The target was an IDEAL domain-containing protein from Bacillus.

Target sequence: MRNIVEGDWVEALGEVDRRMFHISGYVVKISEGEILVKTTKGKYTAVPKHWVKNLDVTITKDELKALIDLSLDIKDEHLFRMCVRDLQALQDK

Starting antibody Fv, with heavy (H:) and light (L:) chains each numbered sequentially: VH: EVQLVESGGGLVQPGGSLRLSCAASGFALDIYAMHWVRQAPGKGLEWVAYISTYEDKTSYADSVKGRFTISADTSKNTAYLQMNSLRAEDTAVYYCARTGRFEDNSFEYWGQGTLVTVSS VL: DIQMTQSPSSLSASVGDRVTITCRASQSIGDNLAWYQQKPGKAPKLLIYSASILASGVPSRFSGSRSGTDFTLTISSLQPEDFATYYCQQFDDDTLRATFGQGTKVEIK

The two are predicted to dock like this:
């Protein structure tokens, strides 16, 4: 598994007390053993890193620009900052 | 594993100040929201304050707004409650509590509580 | 603010009894309701979250349900360790504020 970074879109799957949890969203914060995910329903969920099953989202410069526009529309400051950082990193290469 | 330990309670005169600490271990304060909840002797639970470091948001009960300030130092994994202009009705055991992993509307872990007595 | 009206304020029951405690929210809160148990001198313990989901390690004799703005905690067969005070609690995602019900003391008959 590649290193998880803030702003990654993730799918995670795990089991607690015989109950299955499927979490989809983007990574807001990374801590030891856990990540904080803002789910597609706008909730924050702390997820063990080993629950992450899909982390491979390749984003082009054009897609990053579209996500920046979206983040401004929904007032998501974390998404905005992550996308700007990633866009700058792609432009410097 | 997950532990919350409150400290800083004690006897204080009306109009005085105290700062409570909630030292957290077993989880990172930068990915969980924290609350303070108090209970006056023989009375029910009263929610006091909320902090989310990852959203940079706080909120307060009307009974303490303007007098109490919740804060956190993620580098020390500790939340705080600064209590100013204390009144007799602030006398209570003060608990800190952490939200649940999958549901941030409930208080899954609690500290042992620290007693604040406001008396002349 | 959302008020939580809890009833009864106290009840007496025997081991083995079915116990029902209710909370009513002053407005719609969906399933955003939790139940806690508290014994004297101890911190509260989470029993139920999201109206009906048992917290980790909570015995299956505890259950929660919702009908509109009315929420129910049920203990199907009361055990000696269940004599305690029970609280409901909501957290409002819009205001970021929480409120507790007044509590229900369950006593030995």
């Amino acid at each position: 598994m590649r290193n998880i970074v803030e702003g990654d879109w993730v799918e995670a799957l795990g089991e607690v007390d015989r109950r299955m949890f499927h979490i989809s969203g983007y990574v807001v914060k990374i801590s030891e053993g856990e990540i904080l995910v803002k789910t597609t329903k706008g909730k924050y969920t702390a997820v063990p890193k080993h629950w992450v099953k899909n982390l491979d989202v390749t984003i082009t410069k054009d897609e990053l620009k579209a996500l920046i526009d979206l983040s401004l529309d929904i007032k998501d400051e974390h998404l905005f900052r992550m996308c700007v950082r990633d866009l700058q990193a792609l432009q410097d290469k | 594993e997950v532990q919350l330990v409150e400290s800083g309670g004690g006897l204080v005169q009306p109009g005085g100040s105290l700062r409570l600490s909630c030292a957290a271990s077993g989880f990172a304060l930068d990915i969980y929201a924290m609350h303070w909840v108090r209970q006056a002797p023989g009375k029910g639970l009263e929610w006091v304050a909320y902090i989310s470091t990852y959203e940079d948001k706080t909120s307060y009960a009307d009974s303490v707004k303007g007098r109490f300030t919740i804060s956190a130092d993620t580098s020390k994994n500790t939340a705080y409650l600064q209590m100013n202009s204390l009144r007799a009705e602030d006398t209570a055991v003060y608990y800190c509590a952490r939200t649940g992993r999958f549901e941030d509307n409930s208080f899954e872990y609690w500290g042992q509580g620290t007693l604040v007595t406001v008396s002349s | 603010d959302i008020q939580m009206t809890q009833s009864p304020s106290s009840l007496s029951a025997s081991v083995g009894d079915r116990v029902t405690i209710t909370c009513r929210a002053s407005q719609s809160i969906g399933d955003n309701l939790a139940w806690y148990q508290q014994k004297p001198g101890k911190a509260p313990k989470l029993l139920i979250y999201s109206a009906s989901i048992l917290a980790s390690g909570v015995p299956s004799r505890f259950s929660g349900s919702r009908s509109g703005t009315d929420f129910t905690l049920t203990i199907s067969s009361l055990q000696p360790e269940d004599f305690a005070t029970y609280y409901c609690q909501q957290f409002d995602d819009d205001t970021l504020r929480a409120t507790f019900g007044q509590g229900t003391k369950v006593e030995i008959k």

All structures and binding effects described here were predicted by computation, and none was measured experimentally.

In trial 1, the H:G100V variant was predicted to bind less tightly than the template, the best design so far and at this point the starting antibody. Neither glycine nor valine made a steady contact with the target from this position in CDR-H3. Nearby H:F102 gained packing against target I23, so the contacts did not explain the decline. Glycine can adopt backbone angles that branched valine cannot, and the loop may have needed that freedom.

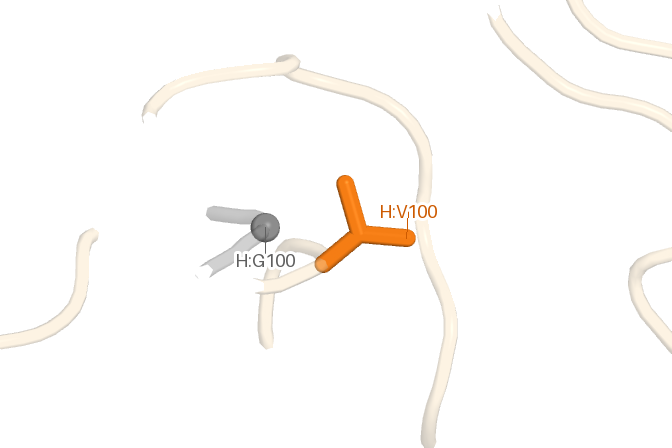
The H:G100V site, with no target residue near enough to draw; close-ups show the old side chain in gray, the new one in orange and target residues in blue. Only one of the repeated predictions is pictured each time, with dashes for its possible hydrogen bonds; the text follows the consensus of the predictions, so the two can differ.

Trial 2 combined H:D30N, H:Y32I and L:S56R, and the variant was expected to bind far more loosely. In the template, H:D30 of CDR-H1 lay against target K29, while H:Y32 hydrogen-bonded to target E34 and packed against E34 and A46. L:S56 of CDR-L2 only grazed target D17. The variant could not be placed reliably on the target, so its contacts were unknown. Isoleucine lacks tyrosine's ring and hydroxyl, a plausible source of harm, but the three effects could not be separated.

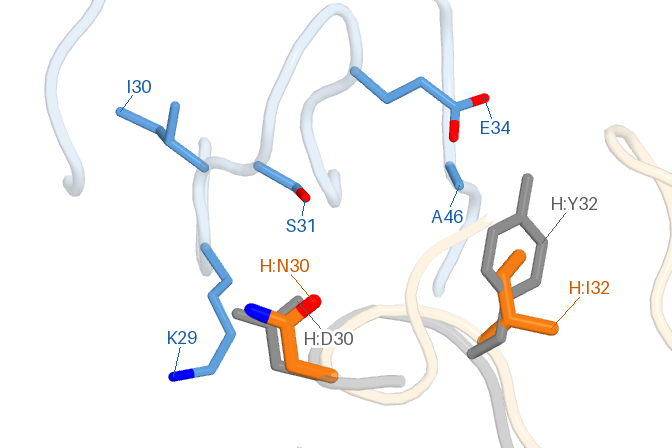
H:D30N and H:Y32I, shown with target K29, I30, S31, E34 and A46.

In trial 3, computed binding after H:D30G, H:R101D and H:N105P was worse than that of the template. H:R101 in CDR-H3 had formed a salt bridge with target E34, shared a backbone hydrogen bond with A46 and packed against A46 and P48. Aspartate lost these interactions and put a negative charge near E34. H:G30 kept only a faint contact with target K29, and H:P105 lost the asparagine's marginal contact with K43. Repulsion from E34 was a likely contributor, although no variant tested it alone.

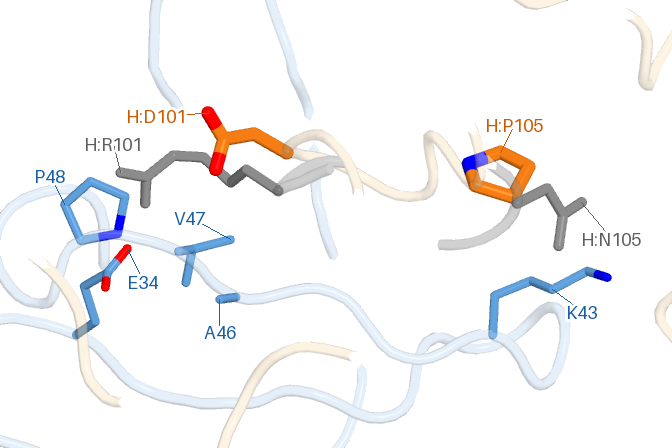
H:R101D and H:N105P, shown with target E34, K43, A46, V47 and P48.

In trial 4, the H:I31F substitution left predicted affinity about the same. The CDR-H1 isoleucine had rested on target strand residues K29, S31, E34 and L36. Phenylalanine covered these and reached I30, I35 and A46 as well. H:D30 gained a salt bridge with target K29, but H:R101 lost its backbone hydrogen bond with A46. The surface evidently had room for a ring, yet wider coverage brought no net benefit, and the substitution was not kept.

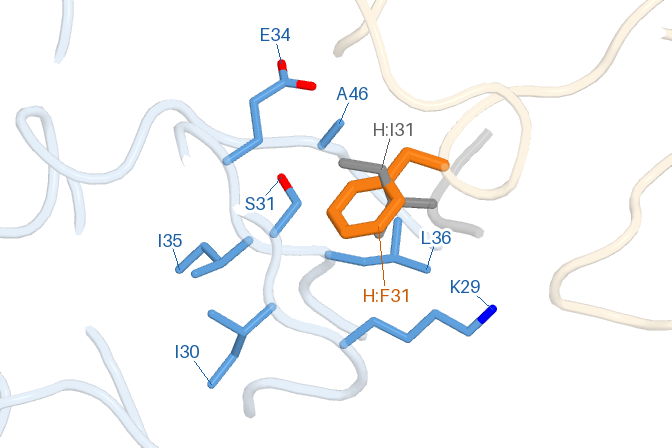
H:I31F, shown with target K29, I30, S31, E34, I35, L36 and A46.

In the H:D30S variant of trial 5, the binder's modelled hold on the target was stronger. Where aspartate had packed against target K29, serine only brushed K29 and L36. The neighbors adjusted: H:Y54 now packed against K29, and H:I31 exchanged contact with target E34 for I35. A small, neutral side chain may have let these residues settle better, and an acidic partner for K29 appeared unnecessary. This variant became the template.

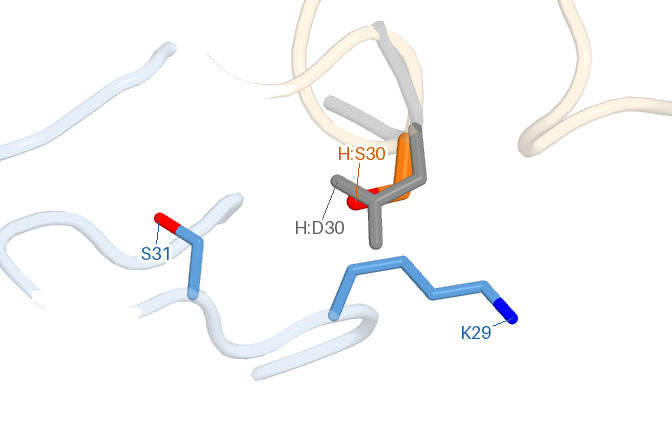
H:D30S, shown with target K29 and S31.

In trial 6, the H:E55I variant was predicted to bind less tightly than the template. Glutamate and isoleucine both packed against target Y44 from this CDR-H2 position, so the contacts offered no clear explanation. A hydrophobic residue might seem the natural partner for an aromatic ring, but glutamate can also pack through its methylene groups while leaving its charged tip in water. That arrangement may have suited the site better, and H:E55 stayed.

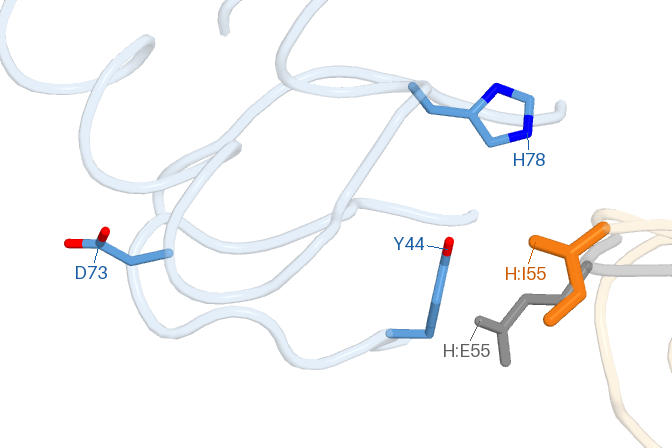
H:E55I, shown with target Y44, D73 and H78.

With L:D93E, in trial 7, the binder was expected to bind more tightly. The CDR-L3 aspartate already formed a salt bridge with target K43, and glutamate preserved it. Since the charge and the partner were unchanged, the extra methylene group probably let the carboxylate meet the lysine with better geometry or less strain. L:E93 joined H:S30 in the template.

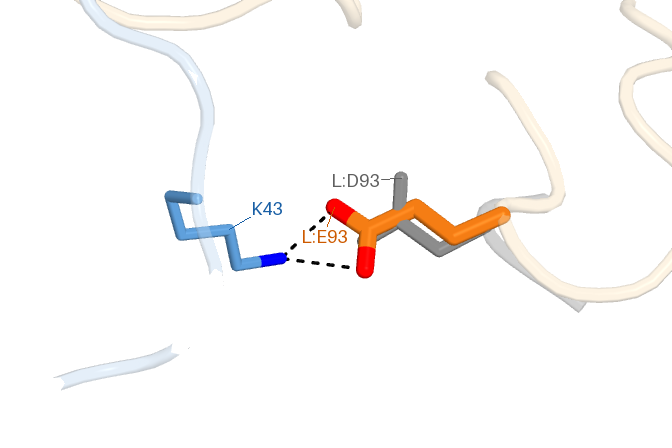
L:D93E, shown with target K43.

In trial 8, computed binding after H:I31M was worse than that of the template. Methionine covered much the same strand surface as isoleucine, gaining target E34 and losing A46. In CDR-H3, however, H:R101 lost both its packing and its backbone hydrogen bond with A46, and H:F102 lost contact with target V16. The cost may have come from disturbing that loop in its existing form. The hydrogen bond alone was an insufficient explanation, because H:I31F had lost it without a net penalty. Isoleucine was retained.

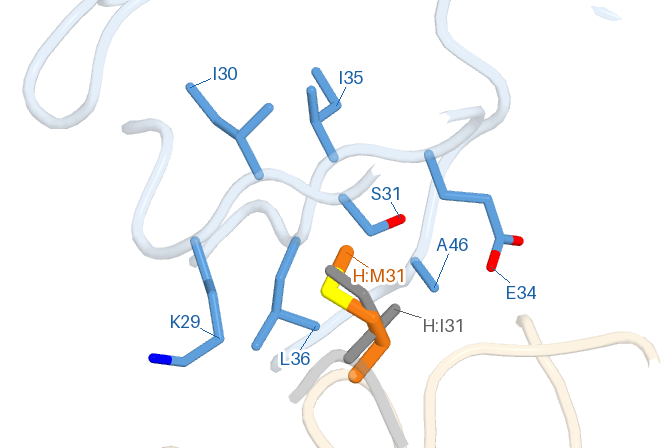
H:I31M, shown with target K29, I30, S31, E34, I35, L36 and A46.

In trial 9, the L:A55R substitution made little difference to predicted affinity. The CDR-L2 alanine had no steady target contact, and arginine only just reached D17, in a target loop, without forming a salt bridge. The framework residue L:Y49 gained packing and a hydrogen bond with D17, while H:I31 regained target E34 but lost S31, I35 and A46. These changes may have offset one another, and the template was unchanged.

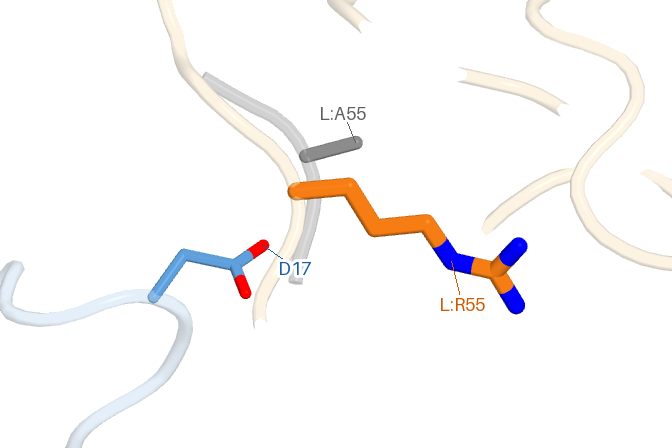
L:A55R, shown with target D17.

In the H:Y32R variant of trial 10, the modelled hold on the target was weaker. Tyrosine had both hydrogen-bonded to target E34 and packed against it. Arginine formed a salt bridge with E34 and still touched A46, but no longer packed against E34. H:I31 and L:Y49 shifted as in the preceding trial. The result suggested that a rigid ring with a hydroxyl served this site better than a flexible charged chain, which is costly to desolvate and hold in place. Tyrosine stayed.

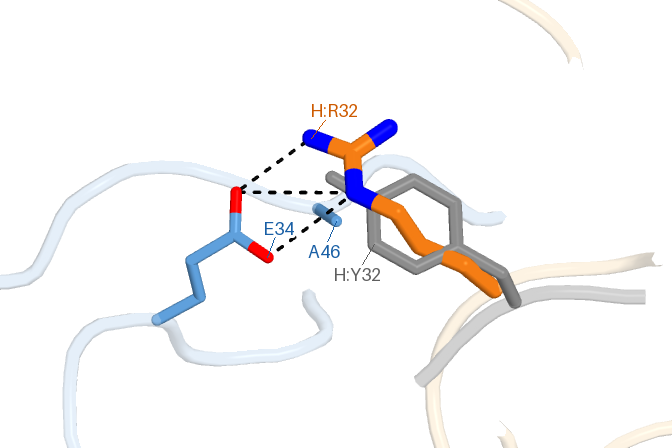
H:Y32R, shown with target E34 and A46.

In trial 11, the variant carrying H:I31M, H:G100K and H:F102P was predicted to bind far less tightly than the template. H:F102 had occupied a largely hydrophobic patch formed by target V16, F21, T45 and W51. Proline lay instead against L36, Y44, T45 and A46, leaving the aromatic F21 and W51 behind. H:K100 formed a salt bridge with target D17, but H:R101 lost its bonds to E34 and A46, and H:M31 did not pack against K29. CDR-H3 appeared to have been displaced, though no single substitution could be held responsible.

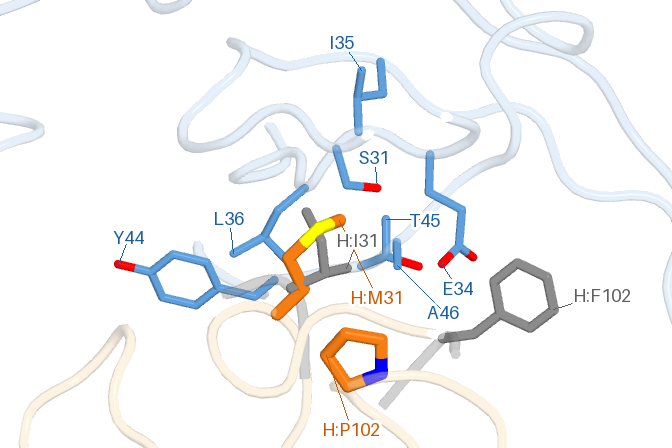
H:I31M and H:F102P, shown with target S31, E34, I35, L36, Y44, T45 and A46.

Trial 12 introduced H:G100K, H:E103L and H:E108G, and this variant was expected to bind far more loosely. Lysine again formed a salt bridge with target D17. H:L103 packed against target T45, whereas glutamate had merely grazed Y44, and H:108 made no steady contact as either residue. Elsewhere, H:I31 lost target S31 and I35, and H:Y54 lost K29. Every variant that replaced H:G100 had now fared worse, consistent with a structural role for the glycine, although only valine had been tested alone.

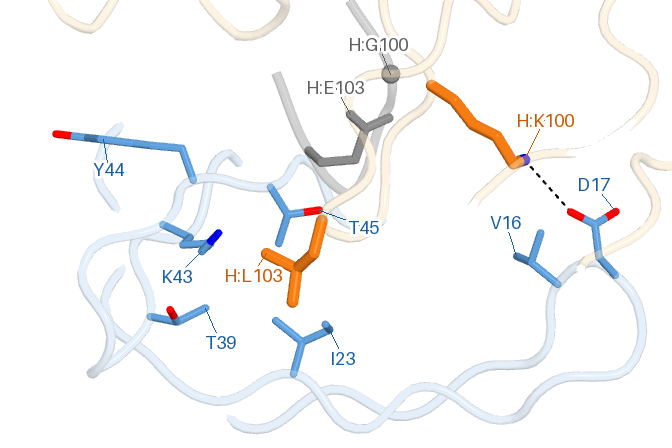
H:E103L and H:G100K, shown with target V16, D17, I23, T39, K43, Y44 and T45.

In trial 13, computed binding after L:S56R alone was worse than that of the template. By this stage the serine hydrogen-bonded to target D17. Arginine lost that bond and made only glancing contact with the aspartate, despite its opposite charge. A short polar residue seemed better matched to the distance, so serine was retained.

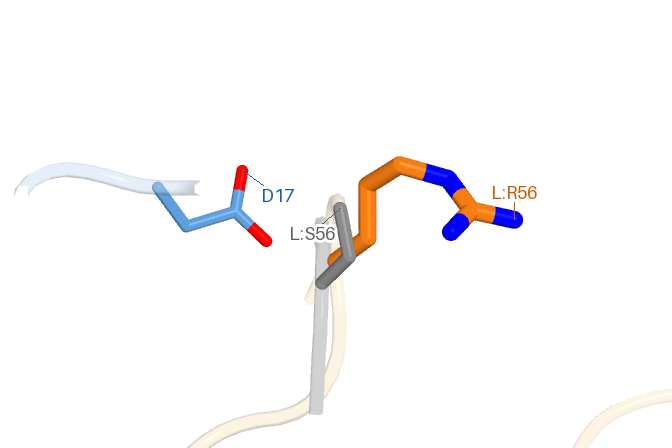
L:S56R, shown with target D17.

In trial 14, H:I31M, H:F102P and H:E103L together boosted predicted affinity. This time proline packed against target F21, V47 and W51, staying on the hydrophobic patch that phenylalanine had used. Leucine, in place of a glutamate that had scarcely reached target Y44, packed against I23 and T45 and made a backbone hydrogen bond to T45. H:R101 gave up its bonds to target E34 and A46 for a salt bridge with D17, to which L:Y49 also hydrogen-bonded. Methionine kept the isoleucine's contacts and added E34.

Each of these substitutions had appeared in a poorer variant, so their value seemed to depend on context. With H:G100 intact, proline and leucine may have shared the hydrophobic surface in a rearranged loop. None could be credited individually, and all three entered the template.

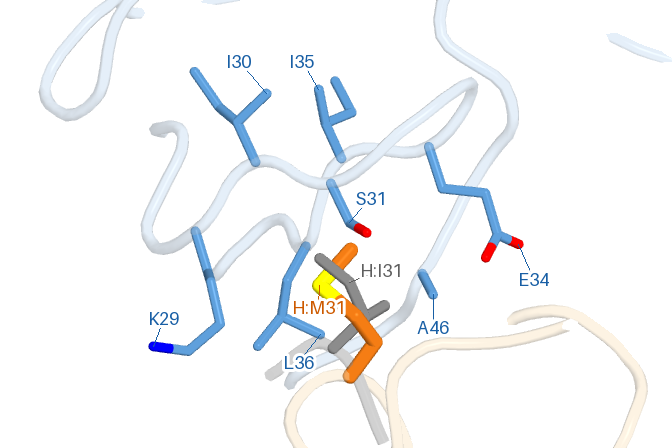
H:I31M, shown with target K29, I30, S31, E34, I35, L36 and A46.

In trial 15, with L:Y49T, L:S50K and L:L54P, the modelled hold on the target was weaker. Tyrosine had packed against target D17 and hydrogen-bonded to it, whereas the shorter threonine made no steady contact. In CDR-L2, L:K50 only brushed target R19, as serine had, but brought a like charge toward it. L:P54 lost the leucine's faint contact with D17. Loss of the tyrosine was a plausible cause, though it was not isolated, and the substitutions were discarded.

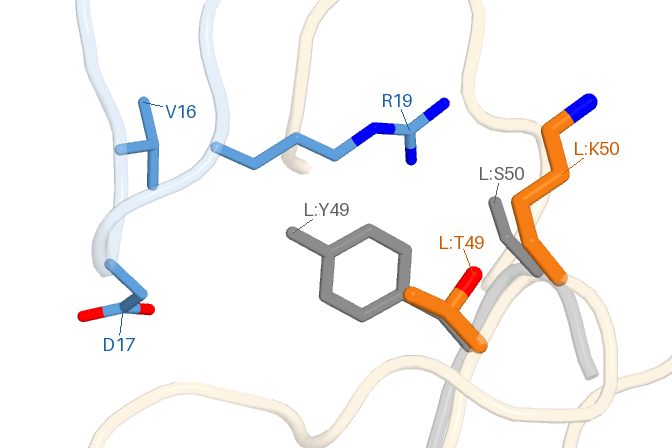
L:Y49T and L:S50K, shown with target V16, D17 and R19.

The best design overall was that of trial 14, carrying H:D30S, H:I31M, H:F102P, H:E103L and L:D93E. It had a confidently modelled interface and was predicted to bind far better than the starting antibody.

Final sequence: VH: EVQLVESGGGLVQPGGSLRLSCAASGFALSMYAMHWVRQAPGKGLEWVAYISTYEDKTSYADSVKGRFTISADTSKNTAYLQMNSLRAEDTAVYYCARTGRPLDNSFEYWGQGTLVTVSS VL: DIQMTQSPSSLSASVGDRVTITCRASQSIGDNLAWYQQKPGKAPKLLIYSASILASGVPSRFSGSRSGTDFTLTISSLQPEDFATYYCQQFDEDTLRATFGQGTKVEIK

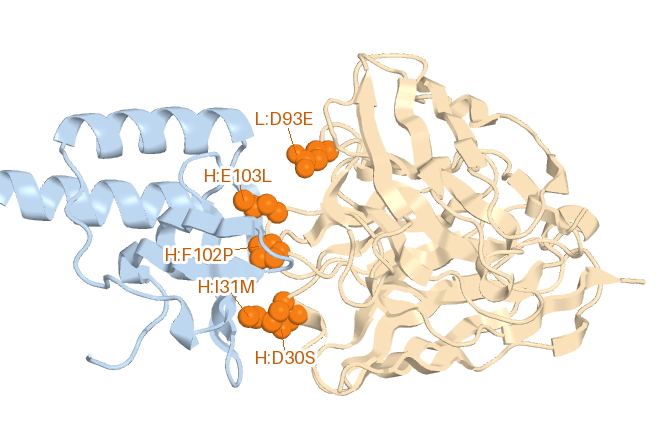
The whole final complex, with the target in pale blue, the binder in pale orange and side chains that differ from the start as orange spheres.

For this target, the predictions favored hydrophobic coverage of two surfaces. The patch around target F21, I23, T45, V47 and W51 suited H:P102 and H:L103, introduced together with H:M31. The strand surface from target K29 to L36 suited a small, neutral serine at H:30 beside a hydrophobic residue at H:31, where extra bulk alone did not help. Target Y44 was met by H:Y54 and H:E55, with glutamate preferred to isoleucine.

Among polar contacts, the predictions favored tyrosine at H:32 for target E34 and glutamate at L:93 for target K43. Target D17 was best served by H:R101, L:Y49 and the backbone of L:S56. The models argued against replacing H:G100 and, less directly, against an acidic H:101 near target E34 or loss of L:Y49. They also discouraged adding positive charge merely because an acid was near: arginine at H:32, L:55 or L:56 brought no predicted gain, even where it formed a salt bridge.